Ranking antibody variants against the REM-1 domain of protein kinase C-like 2

A lone tyrosine sat among glutamates, lysines, arginines and aliphatic side chains on a helical face of the target, the REM-1 domain of protein kinase C-like 2 from Schizosaccharomyces pombe.

Target sequence: NYDTPLTISKISFLLQQLEFKLSVEEQYRKGIEKMAKLYEREHDRRSIAEAEKKYVESAQKITLLKQALKRYHDLHIE

Starting antibody Fv: VH: QVQLVQSGAEVKKPGASVKVSCKASGYTYLFAIMHWVRQAPGQGLEWMGYIDREFGEIKYNEKFKGKATMTSDTSASTAYMELSSLRSDDTAVYYCARGLSFSLPFHYWGQGTTVTVSS VL: DIVMTQSPSTLSASVGDRVTITCKASQSIDDDLAWYQQKPGKAPKLLISDADYLESGVPSRFSGSGSGTEFTLTISSLQPDDFATYFCQQNEGPPLTFGQGTKLEIK

Predicted starting complex, target first:
């Protein structure tokens, strides 16, 4: 349990960092989607497969970041 | 060829619920993000939300939160949308739709499921 | 929410005419805009993605242009098969939103 003023301040900082990382990862996922669309138009199946792999990896990171955000939000009073 | 086949038309009374299905075939399930779009009689198109079956991510248009529930059955290649507490203004054609390997824009559409809510 | 406004709502034209339909976004959507054609009783059909990319199997008389907030769909020489309702859609981000539609009718 982290109820001290220092612990609360540290939780707020972690929330800010997690929100930033989530935002960056969501933009990265959108970039993967746009690139994959171009590869599909060119019928570049190897590049499509690589994009799919990166999409899965990014989606997993997003899921973990969202779970971490929820946990720290539940701890943070505002 | 990706093909989306939806369940048949439904006639319901106010207060009932309905579950529309959308079976996908032809392409791999990787990135099986399915969108739902509604069109009331003589009206335009409204995006309702999507479900990502791979990671269970669901995004609803705020207008339909509490009204619509999206689920999927990966083993059956089928996405579902349930509408609860039906009212007459829920009368519409409901489409499932998806893009090529990724979700946008909508290259593939189901044939539509007409839901009629009348007393 | 990004509001997509189409004009005109109804367009009357003759076979052979050049027609233009406009779609305006309430904020910049870069080139994340699609155009769909819908005939009565049928699902929409994707014509144009990324504002100007003509999808496979769509006749070359269709073209799209624009970026940011203003977009156009042009049919260079109208054919009988083109009488339908047309929708634009932004896909920059959720909630995805469509224009109200433009009904293209035979004069």
């Amino acid at each position: 349990n982290y109820d001290t003023p220092l612990t609360i301040s540290k939780i707020s900082f972690l929330l800010q960092q997690l929100e930033f990382k989530l935002s960056v990862e969501e933009q990265y996922r959108k970039g993967i989607e746009k690139m994959a669309k171009l590869y599909e138009r060119e019928h570049d199946r190897r590049s499509i497969a690589e994009a799919e792999k990166k999409y899965v990896e990014s989606a997993q990171k997003i899921t973990l970041l969202k779970q971490a955000l929820k946990r720290y939000h539940d701890l943070h009073i505002e | 060829q990706v093909q989306l086949v939806q369940s048949g038309a439904e006639v319901k009374k106010p207060g009932a619920s309905v579950k529309v299905s959308c079976k996908a075939s032809g392409y791999t399930y990787l990135f099986a993000i399915m969108h739902w779009v509604r069109q009331a009689p003589g009206q335009g198109l409204e995006w309702m939300g999507y479900i990502d079956r791979e990671f269970g991510e669901i995004k609803y248009n705020e207008k339909f939160k509490g009204k619509a529930t999206m689920t999927s059955d990966t083993s059956a290649s089928t996405a579902y949308m349930e509408l609860s507490s039906l009212r007459s203004d829920d009368t519409a054609v409901y489409y499932c739709a998806r893009g090529l390997s990724f979700s946008l824009p909508f290259h593939y559409w189901g044939q539509g499921t007409t839901v009629t809510v009348s007393s | 929410d990004i509001v997509m406004t189409q004009s005109p709502s109804t367009l009357s034209a003759s076979v052979g005419d050049r027609v233009t339909i406009t779609c305006k976004a309430s904020q910049s959507i870069d080139d994340d805009l699609a155009w769909y054609q819908q005939k009565p009783g049928k699902a929409p059909k994707l014509l144009i993605s990324d504002a100007d990319y003509l999808e496979s199997g769509v006749p070359s008389r269709f073209s799209g242009s624009g970026s940011g907030t203003e977009f156009t769909l042009t049919i260079s020489s109208l054919q009988p098969d083109d009488f339908a309702t047309y929708f634009c859609q932004q896909n920059e981000g959720p909630p995805l939103t469509f224009g109200q539609g433009t009904k293209l009718e035979i004069k």

All structures and binding effects here were computed rather than measured, and may be mistaken. Each round applied mutations to the best design so far, called the incumbent, and they were kept only if the variant outranked it. Residues were numbered sequentially along each chain, without an antibody numbering scheme.

Round 1. Heavy-chain S101K and L104K in CDR-H3, with light-chain D50W in CDR-L2, left predicted binding about the same. They added positive charge to one loop and replaced an acid with a large aromatic in the other. Neither the start nor this variant could be placed reliably on the target, so contacts offered no explanation.

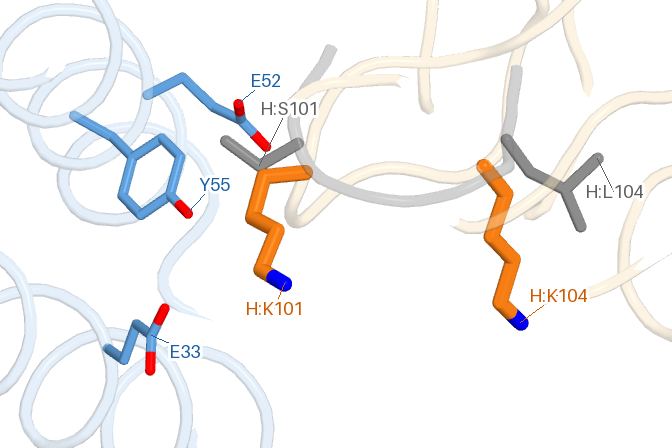
Heavy-chain S101K and L104K near target E33, E52 and Y55, with the old binder overlaid on the new pose, old side chains gray, new ones orange and target residues blue. These views use one predicted model apiece and draw its polar contacts as dashes; the text goes by what most predictions agree on, which may be fewer bonds.

Round 2. Light-chain N91D in CDR-L3 made no appreciable difference to predicted binding. An amide became an acid of nearly the same shape, and the antibody's position remained uncertain.

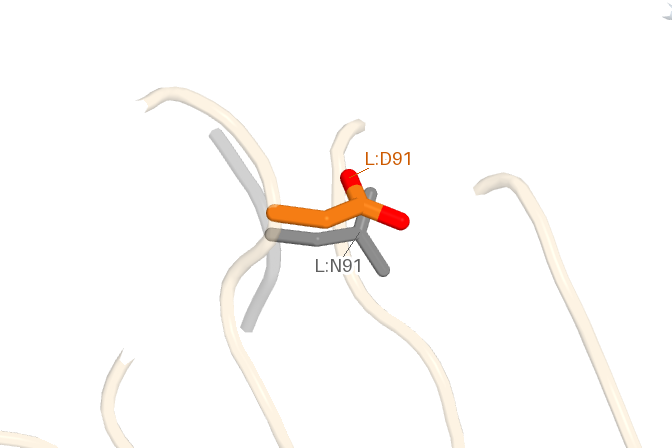
Light-chain N91D, with no target residue near enough to draw.

Round 3. With heavy-chain F31L in CDR-H1, heavy-chain L100K in CDR-H3 and light-chain Y53T in CDR-L2, predicted binding was weaker. The mutations removed aromatic rings and added a charge, but without a dependable pose the loss could not be traced to any contact.

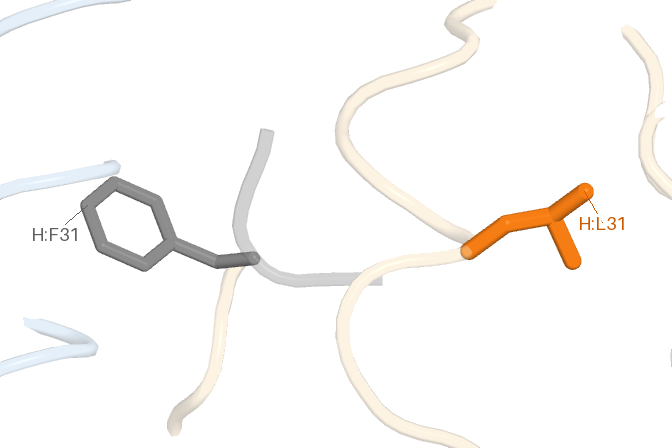
Heavy-chain F31L, with the old binder overlaid on the new pose and no target residue in drawing range.

Round 4. Heavy-chain F102N in CDR-H3 left predicted binding essentially level. Exchanging a hydrophobic ring for a small amide was a substantial chemical change, yet neither version had a settled interface in which to judge it.

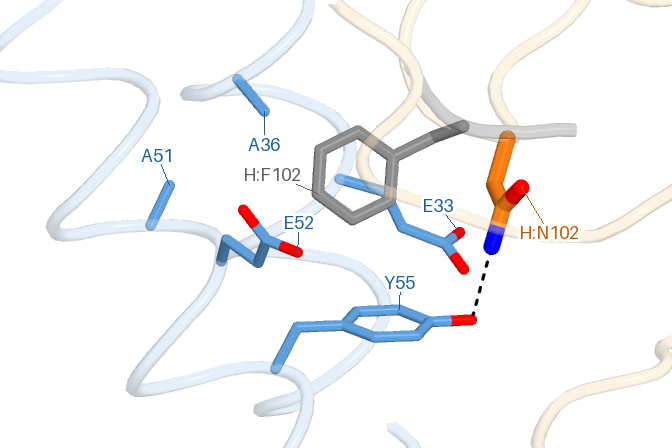
Heavy-chain F102N beside target E33, A36, A51, E52 and Y55.

Round 5. Heavy-chain F31H in CDR-H1 and P105R in CDR-H3 gave about the same predicted binding as the start, which stayed the incumbent. Where the start had offered no reliable contacts, the histidine grazed target E52 and the arginine formed a salt bridge with target E40. The arginine also lay against target K37, whose like charge may have offset that attraction.

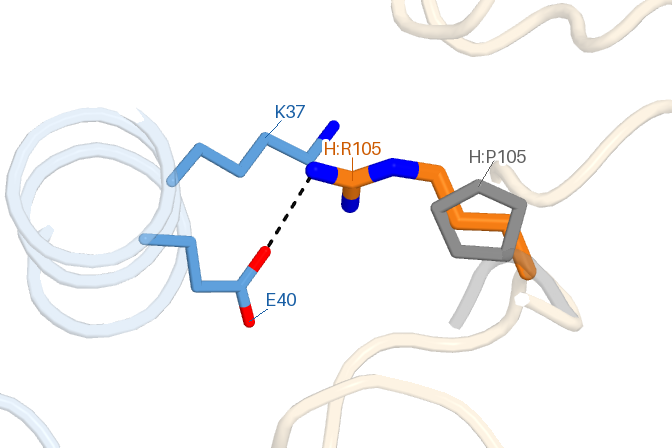
Heavy-chain P105R near target K37 and E40, with the old binder overlaid on the new pose.

Round 6. Heavy-chain F31H with F55V in CDR-H2 made predicted binding far stronger, and this variant became the incumbent. An uncertain placement gave way to a defined interface. Heavy-chain H31 made a backbone hydrogen bond to target E52 and rested against target E52 and Y55, while heavy-chain V55 met target V56 and A59. A polar ring plausibly suited the acidic neighbourhood, and a compact valine the small hydrophobic patch. F31H had brought no gain alongside a different partner in round 5, so the credit belonged to the pair.

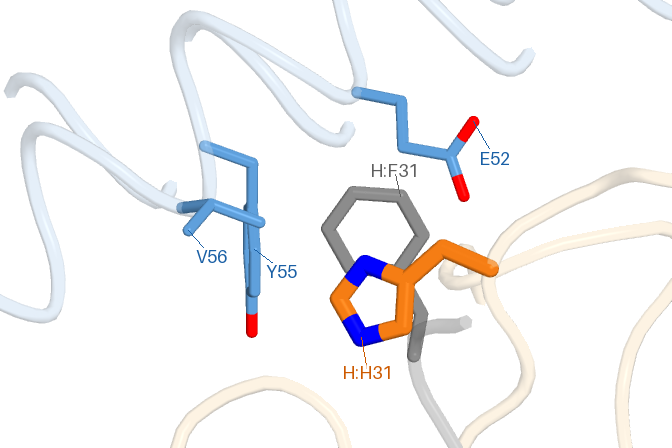
Heavy-chain F31H beside target E52, Y55 and V56.

Round 7. After heavy-chain H31L and L104R, predicted binding was far weaker. In the incumbent, the histidine and leucine had made backbone hydrogen bonds to target E52 and E33, respectively. The variant had no trustworthy pose, and neither mutation could be blamed alone. Putting an arginine near a target glutamate was evidently no guarantee of a useful salt bridge.

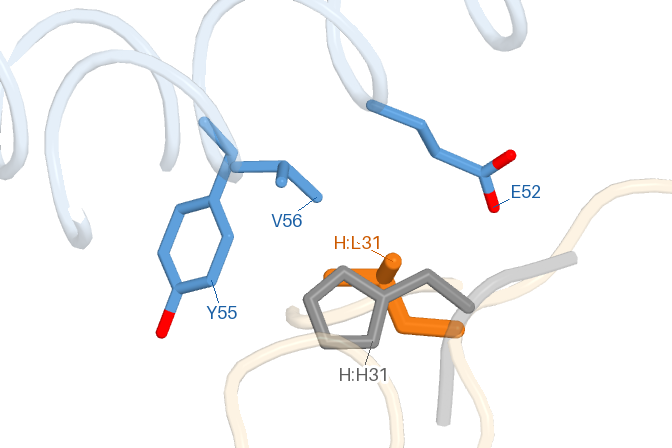
Heavy-chain H31L with target E52, Y55 and V56.

Round 8. Light-chain D32W in CDR-L1 weakened predicted binding sharply. The aspartate had formed salt bridges with target K30 and K34, whereas tryptophan merely lay against those lysines and target E33. Heavy-chain Y29 gained a hydrogen bond to target E40, but heavy-chain S101 lost its own, and heavy-chain E57 lost its salt bridge to target R29. Bulk seemed a poor substitute for complementary charge.

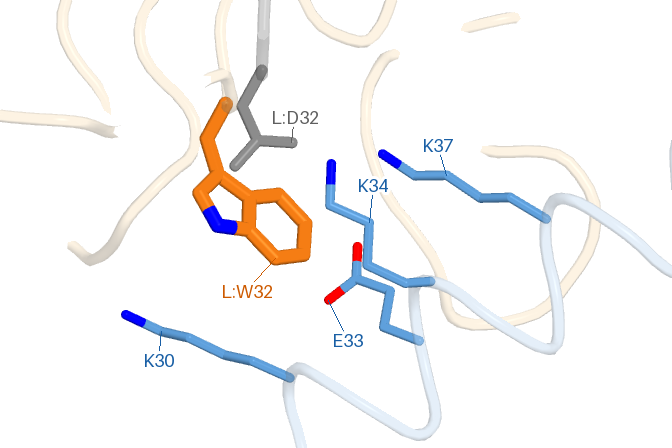
Light-chain D32W among target K30, E33, K34 and K37.

Round 9. Light-chain Y53T on its own gave weaker predicted binding. Both the old and new side chains touched target R41, but a flat aromatic ring probably covered the arginine better than a short threonine could. New contacts between heavy-chain Y27 and target R45 did not make up the difference.

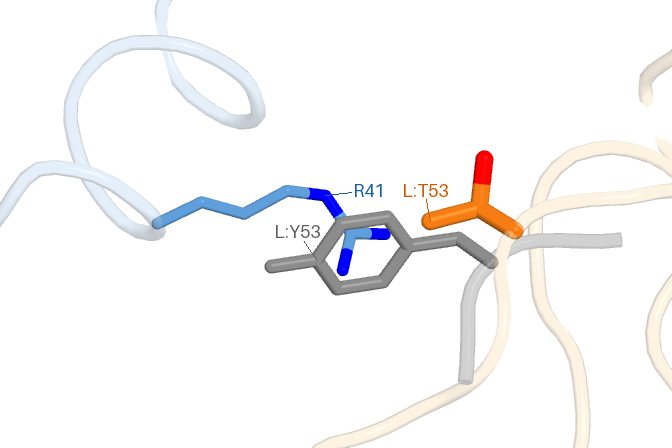
Light-chain Y53T next to target R41.

Round 10. With heavy-chain H31N, predicted binding was weaker. Asparagine still touched target E52, but the backbone hydrogen bond to that residue and the packing against target Y55 disappeared. This single mutation suggested that polarity was not enough here, and that histidine's size and shape helped to seat the loop.

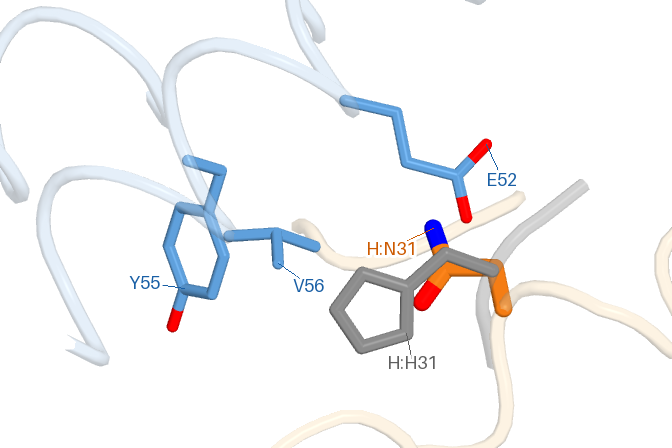
Heavy-chain H31N near target E52, Y55 and V56.

Round 11. Light-chain D50E in CDR-L2 made predicted binding far weaker. The aspartate had rested against target K37 and formed salt bridges with target K37 and R41. Glutamate kept the charge and added only a methylene group, yet the antibody could no longer be placed with confidence. The reach of the acid apparently mattered as well as its charge.

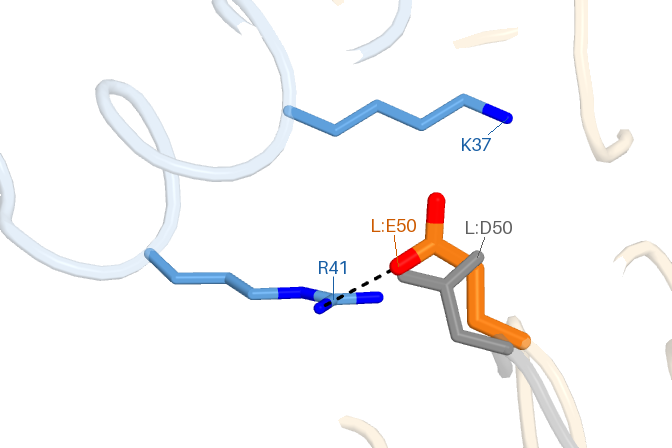
Light-chain D50E beside target K37 and R41.

Round 12. Heavy-chain H31L and V55L together led to much weaker predicted binding. Heavy-chain L31 kept the packing against target E52 and Y55 but lacked the backbone hydrogen bond. Heavy-chain L55 still met target A59, though it had left target V56 for R29 and I62. The pose shifted, breaking CDR-H3 hydrogen bonds to target E33 and E40 and a light-chain salt bridge to target K30. Those distant losses may have mattered more than the local changes.

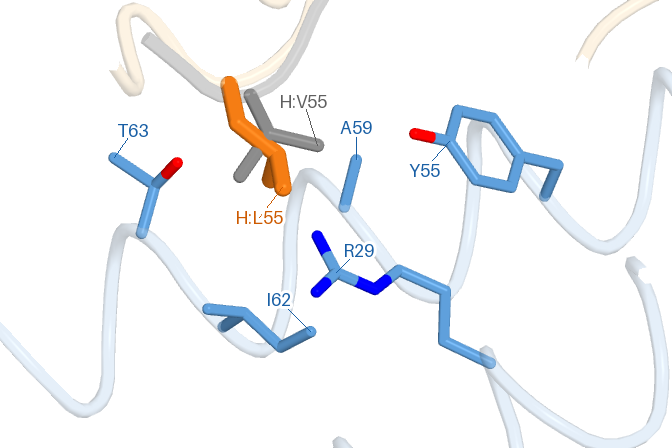
Heavy-chain V55L among target R29, Y55, A59, I62 and T63, with the old binder overlaid on the new pose.

Round 13. Combining heavy-chain H31L with light-chain Y53T left predicted binding far weaker. The histidine had engaged target E52 and Y55, and the tyrosine target R41; without them, no reliable pose emerged. Light-chain Y53T alone had cost less in round 9, which suggested that the leucine added to the damage in this setting.

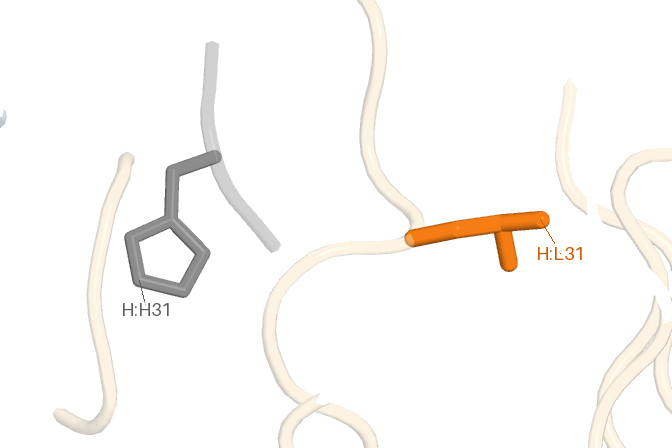
Heavy-chain H31L, with the old binder superimposed on the new pose and no target residue close enough to show.

Round 14. Heavy-chain S101R and F102I in CDR-H3, plus light-chain Y53Q, weakened predicted binding. The arginine replaced serine's hydrogen bonds to target E40 with salt bridges to target E40 and E52, but approached the like charge of target R45. The isoleucine kept phenylalanine's contacts with target A36, E52 and Y55 while losing target I32, E33 and A51. The glutamine still touched target R41. Repulsion and reduced packing may have outweighed the new charge pairs.

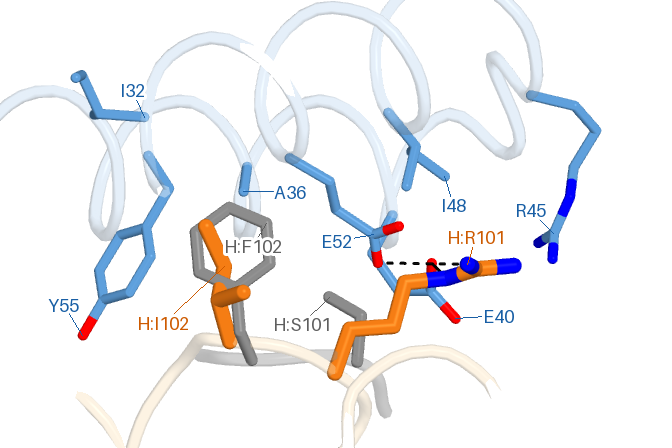
Heavy-chain F102I and S101R with target I32, A36, E40, R45, I48, E52 and Y55.

Round 15. Under heavy-chain L30R and H31L in CDR-H1 and V55I in CDR-H2, predicted binding held about steady, and the incumbent stayed. Heavy-chain L30 had only brushed target E52, but R30 made a backbone hydrogen bond to it, perhaps replacing the one lost with the histidine. Heavy-chain L31 lay against target E52, Y55 and V56, and the isoleucine, beta-branched like valine, preserved the contacts with target V56 and A59. Leucine at heavy-chain position 31 was therefore tolerable in some company.

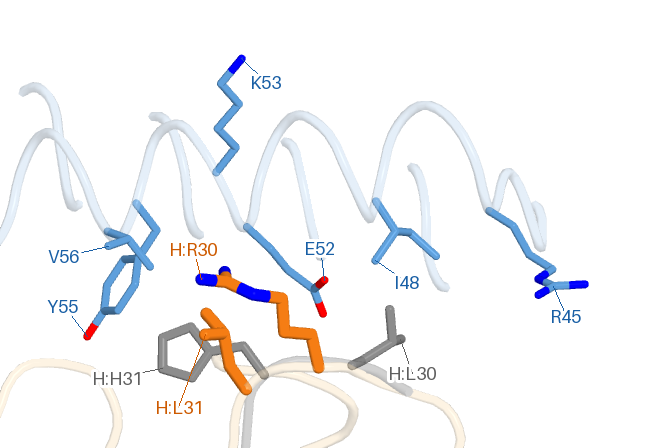
Heavy-chain H31L and L30R near target R45, I48, E52, K53, Y55 and V56.

Round 16. Heavy-chain H31R and S101Y with light-chain Y53D produced far weaker predicted binding. The original residues had engaged target E52 and Y55, target E40, and target R41, respectively, while the variant had no dependable placement. Larger heavy-chain side chains might have crowded the interface, but no contacts were available to confirm it.

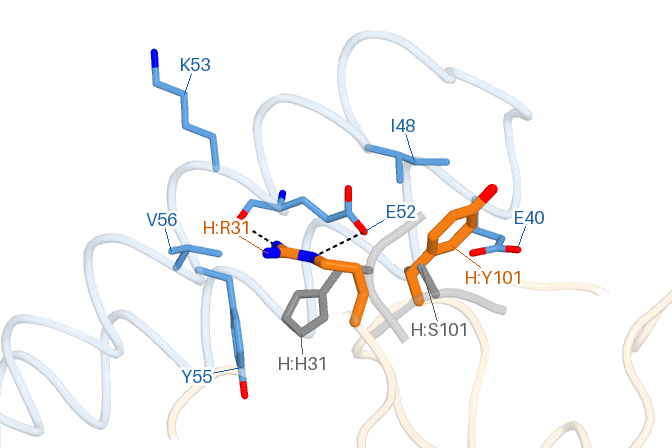
Heavy-chain H31R and S101Y with target E40, I48, E52, K53, Y55 and V56.

Round 17. Heavy-chain P105R in CDR-H3 made predicted binding slightly stronger and was carried forward. Proline had made no consistent contact, whereas arginine formed a salt bridge with target E40, lay along target K37 and hydrogen-bonded to its backbone. Light-chain D30 gained a salt bridge to target K34, but light-chain D32 and D50 lost theirs to target K30 and K37, respectively. That exchange may explain why the gain was small.

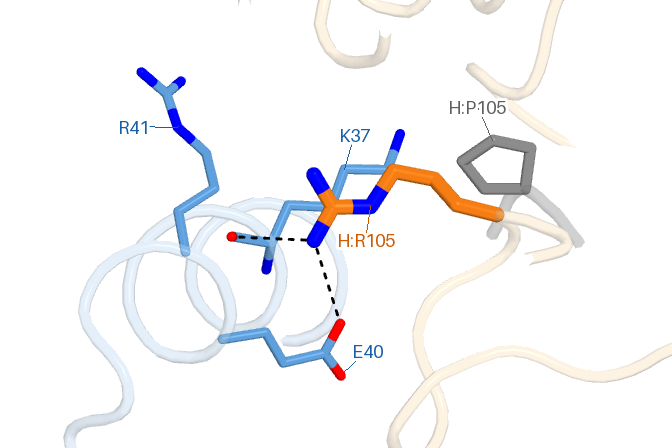
Heavy-chain P105R beside target K37, E40 and R41.

Round 18. With heavy-chain I33P in CDR-H1 and R105S in CDR-H3, predicted binding became far weaker. The isoleucine had only skimmed target Y55, while the arginine had held target K37 and E40. A short, neutral serine could not supply that salt bridge, and proline may have altered its loop, but the variant's uncertain pose left the cause unresolved.

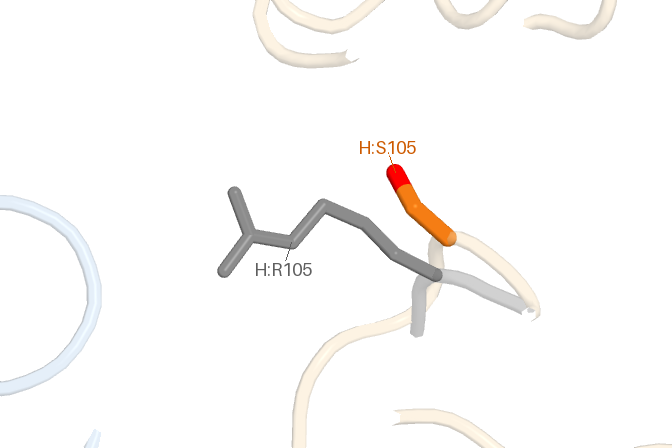
Heavy-chain R105S, with the old binder overlaid on the new pose and no target residue near enough to appear.

Round 19. Heavy-chain L30R and I33P in CDR-H1, with D52V in CDR-H2, gave stronger predicted binding and a new incumbent. All three original residues had been at the edge of contact. Now the arginine made a backbone hydrogen bond to target E52, and the proline and valine both pressed against target Y55. Heavy-chain Y50 gained a hydrogen bond to target R29, although heavy-chain H31 left target Y55 and heavy-chain F102 left target I32 and A36. Nonpolar cover for the tyrosine was a plausible benefit, but no mutation was tested alone.

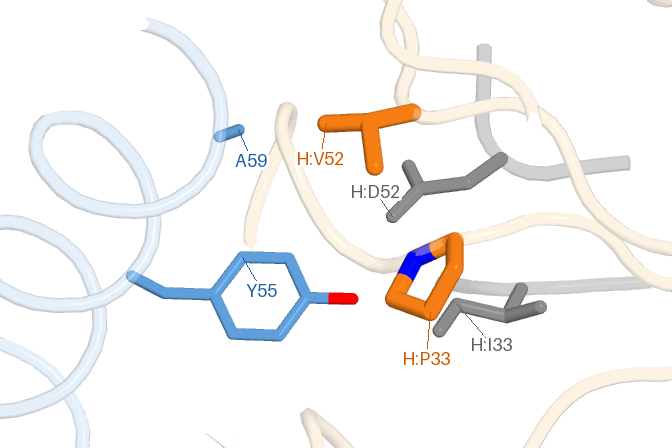
Heavy-chain D52V and I33P beside target Y55 and A59.

The round 19 variant ranked best overall, with a confidently modelled interface and far stronger predicted binding than the start. It carried heavy-chain L30R, F31H, I33P, D52V, F55V and P105R, and an unchanged light chain.

Final design: VH: QVQLVQSGAEVKKPGASVKVSCKASGYTYRHAPMHWVRQAPGQGLEWMGYIVREVGEIKYNEKFKGKATMTSDTSASTAYMELSSLRSDDTAVYYCARGLSFSLRFHYWGQGTTVTVSS VL: DIVMTQSPSTLSASVGDRVTITCKASQSIDDDLAWYQQKPGKAPKLLISDADYLESGVPSRFSGSGSGTEFTLTISSLQPDDFATYFCQQNEGPPLTFGQGTKLEIK

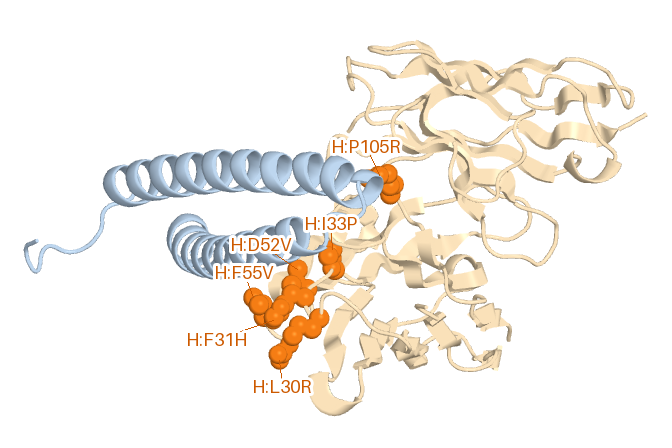
The whole final complex, with the target pale blue, the binder pale orange and side chains that differ from the start as orange spheres.

Around target Y55 and the neighbouring V56 and A59, the predictions favored close nonpolar packing. Heavy-chain P33, V52 and the aromatic F102 met the tyrosine, and a compact, beta-branched residue at heavy-chain position 55 sat alongside. Target E52 was best served by backbone hydrogen bonds from heavy-chain R30 and H31. Histidine was preferred to asparagine at position 31, and leucine held level only when accompanied by heavy-chain L30R and V55I.

At target E40, the predictions favored hydrogen bonds from the small heavy-chain S101 and S103, with a modest extra benefit from the positive charge and reach of heavy-chain R105. The basic stretch of target K30, K34, K37 and R41 called for acids, supplied by light-chain D32, D50 and E92, and for the ring of light-chain Y53 against target R41. Heavy-chain E57 and Y50 similarly answered target R29.

The clearest things to avoid were replacing light-chain D32 with a bulky aromatic, lengthening light-chain D50 and shrinking light-chain Y53. Large residues at heavy-chain position 101 never featured in an improvement, though they were tried only in combinations. Overall, the predictions favored acids of suitable reach opposite the basic stretch, hydrogen-bond donors at the glutamates and compact hydrophobic side chains around the tyrosine.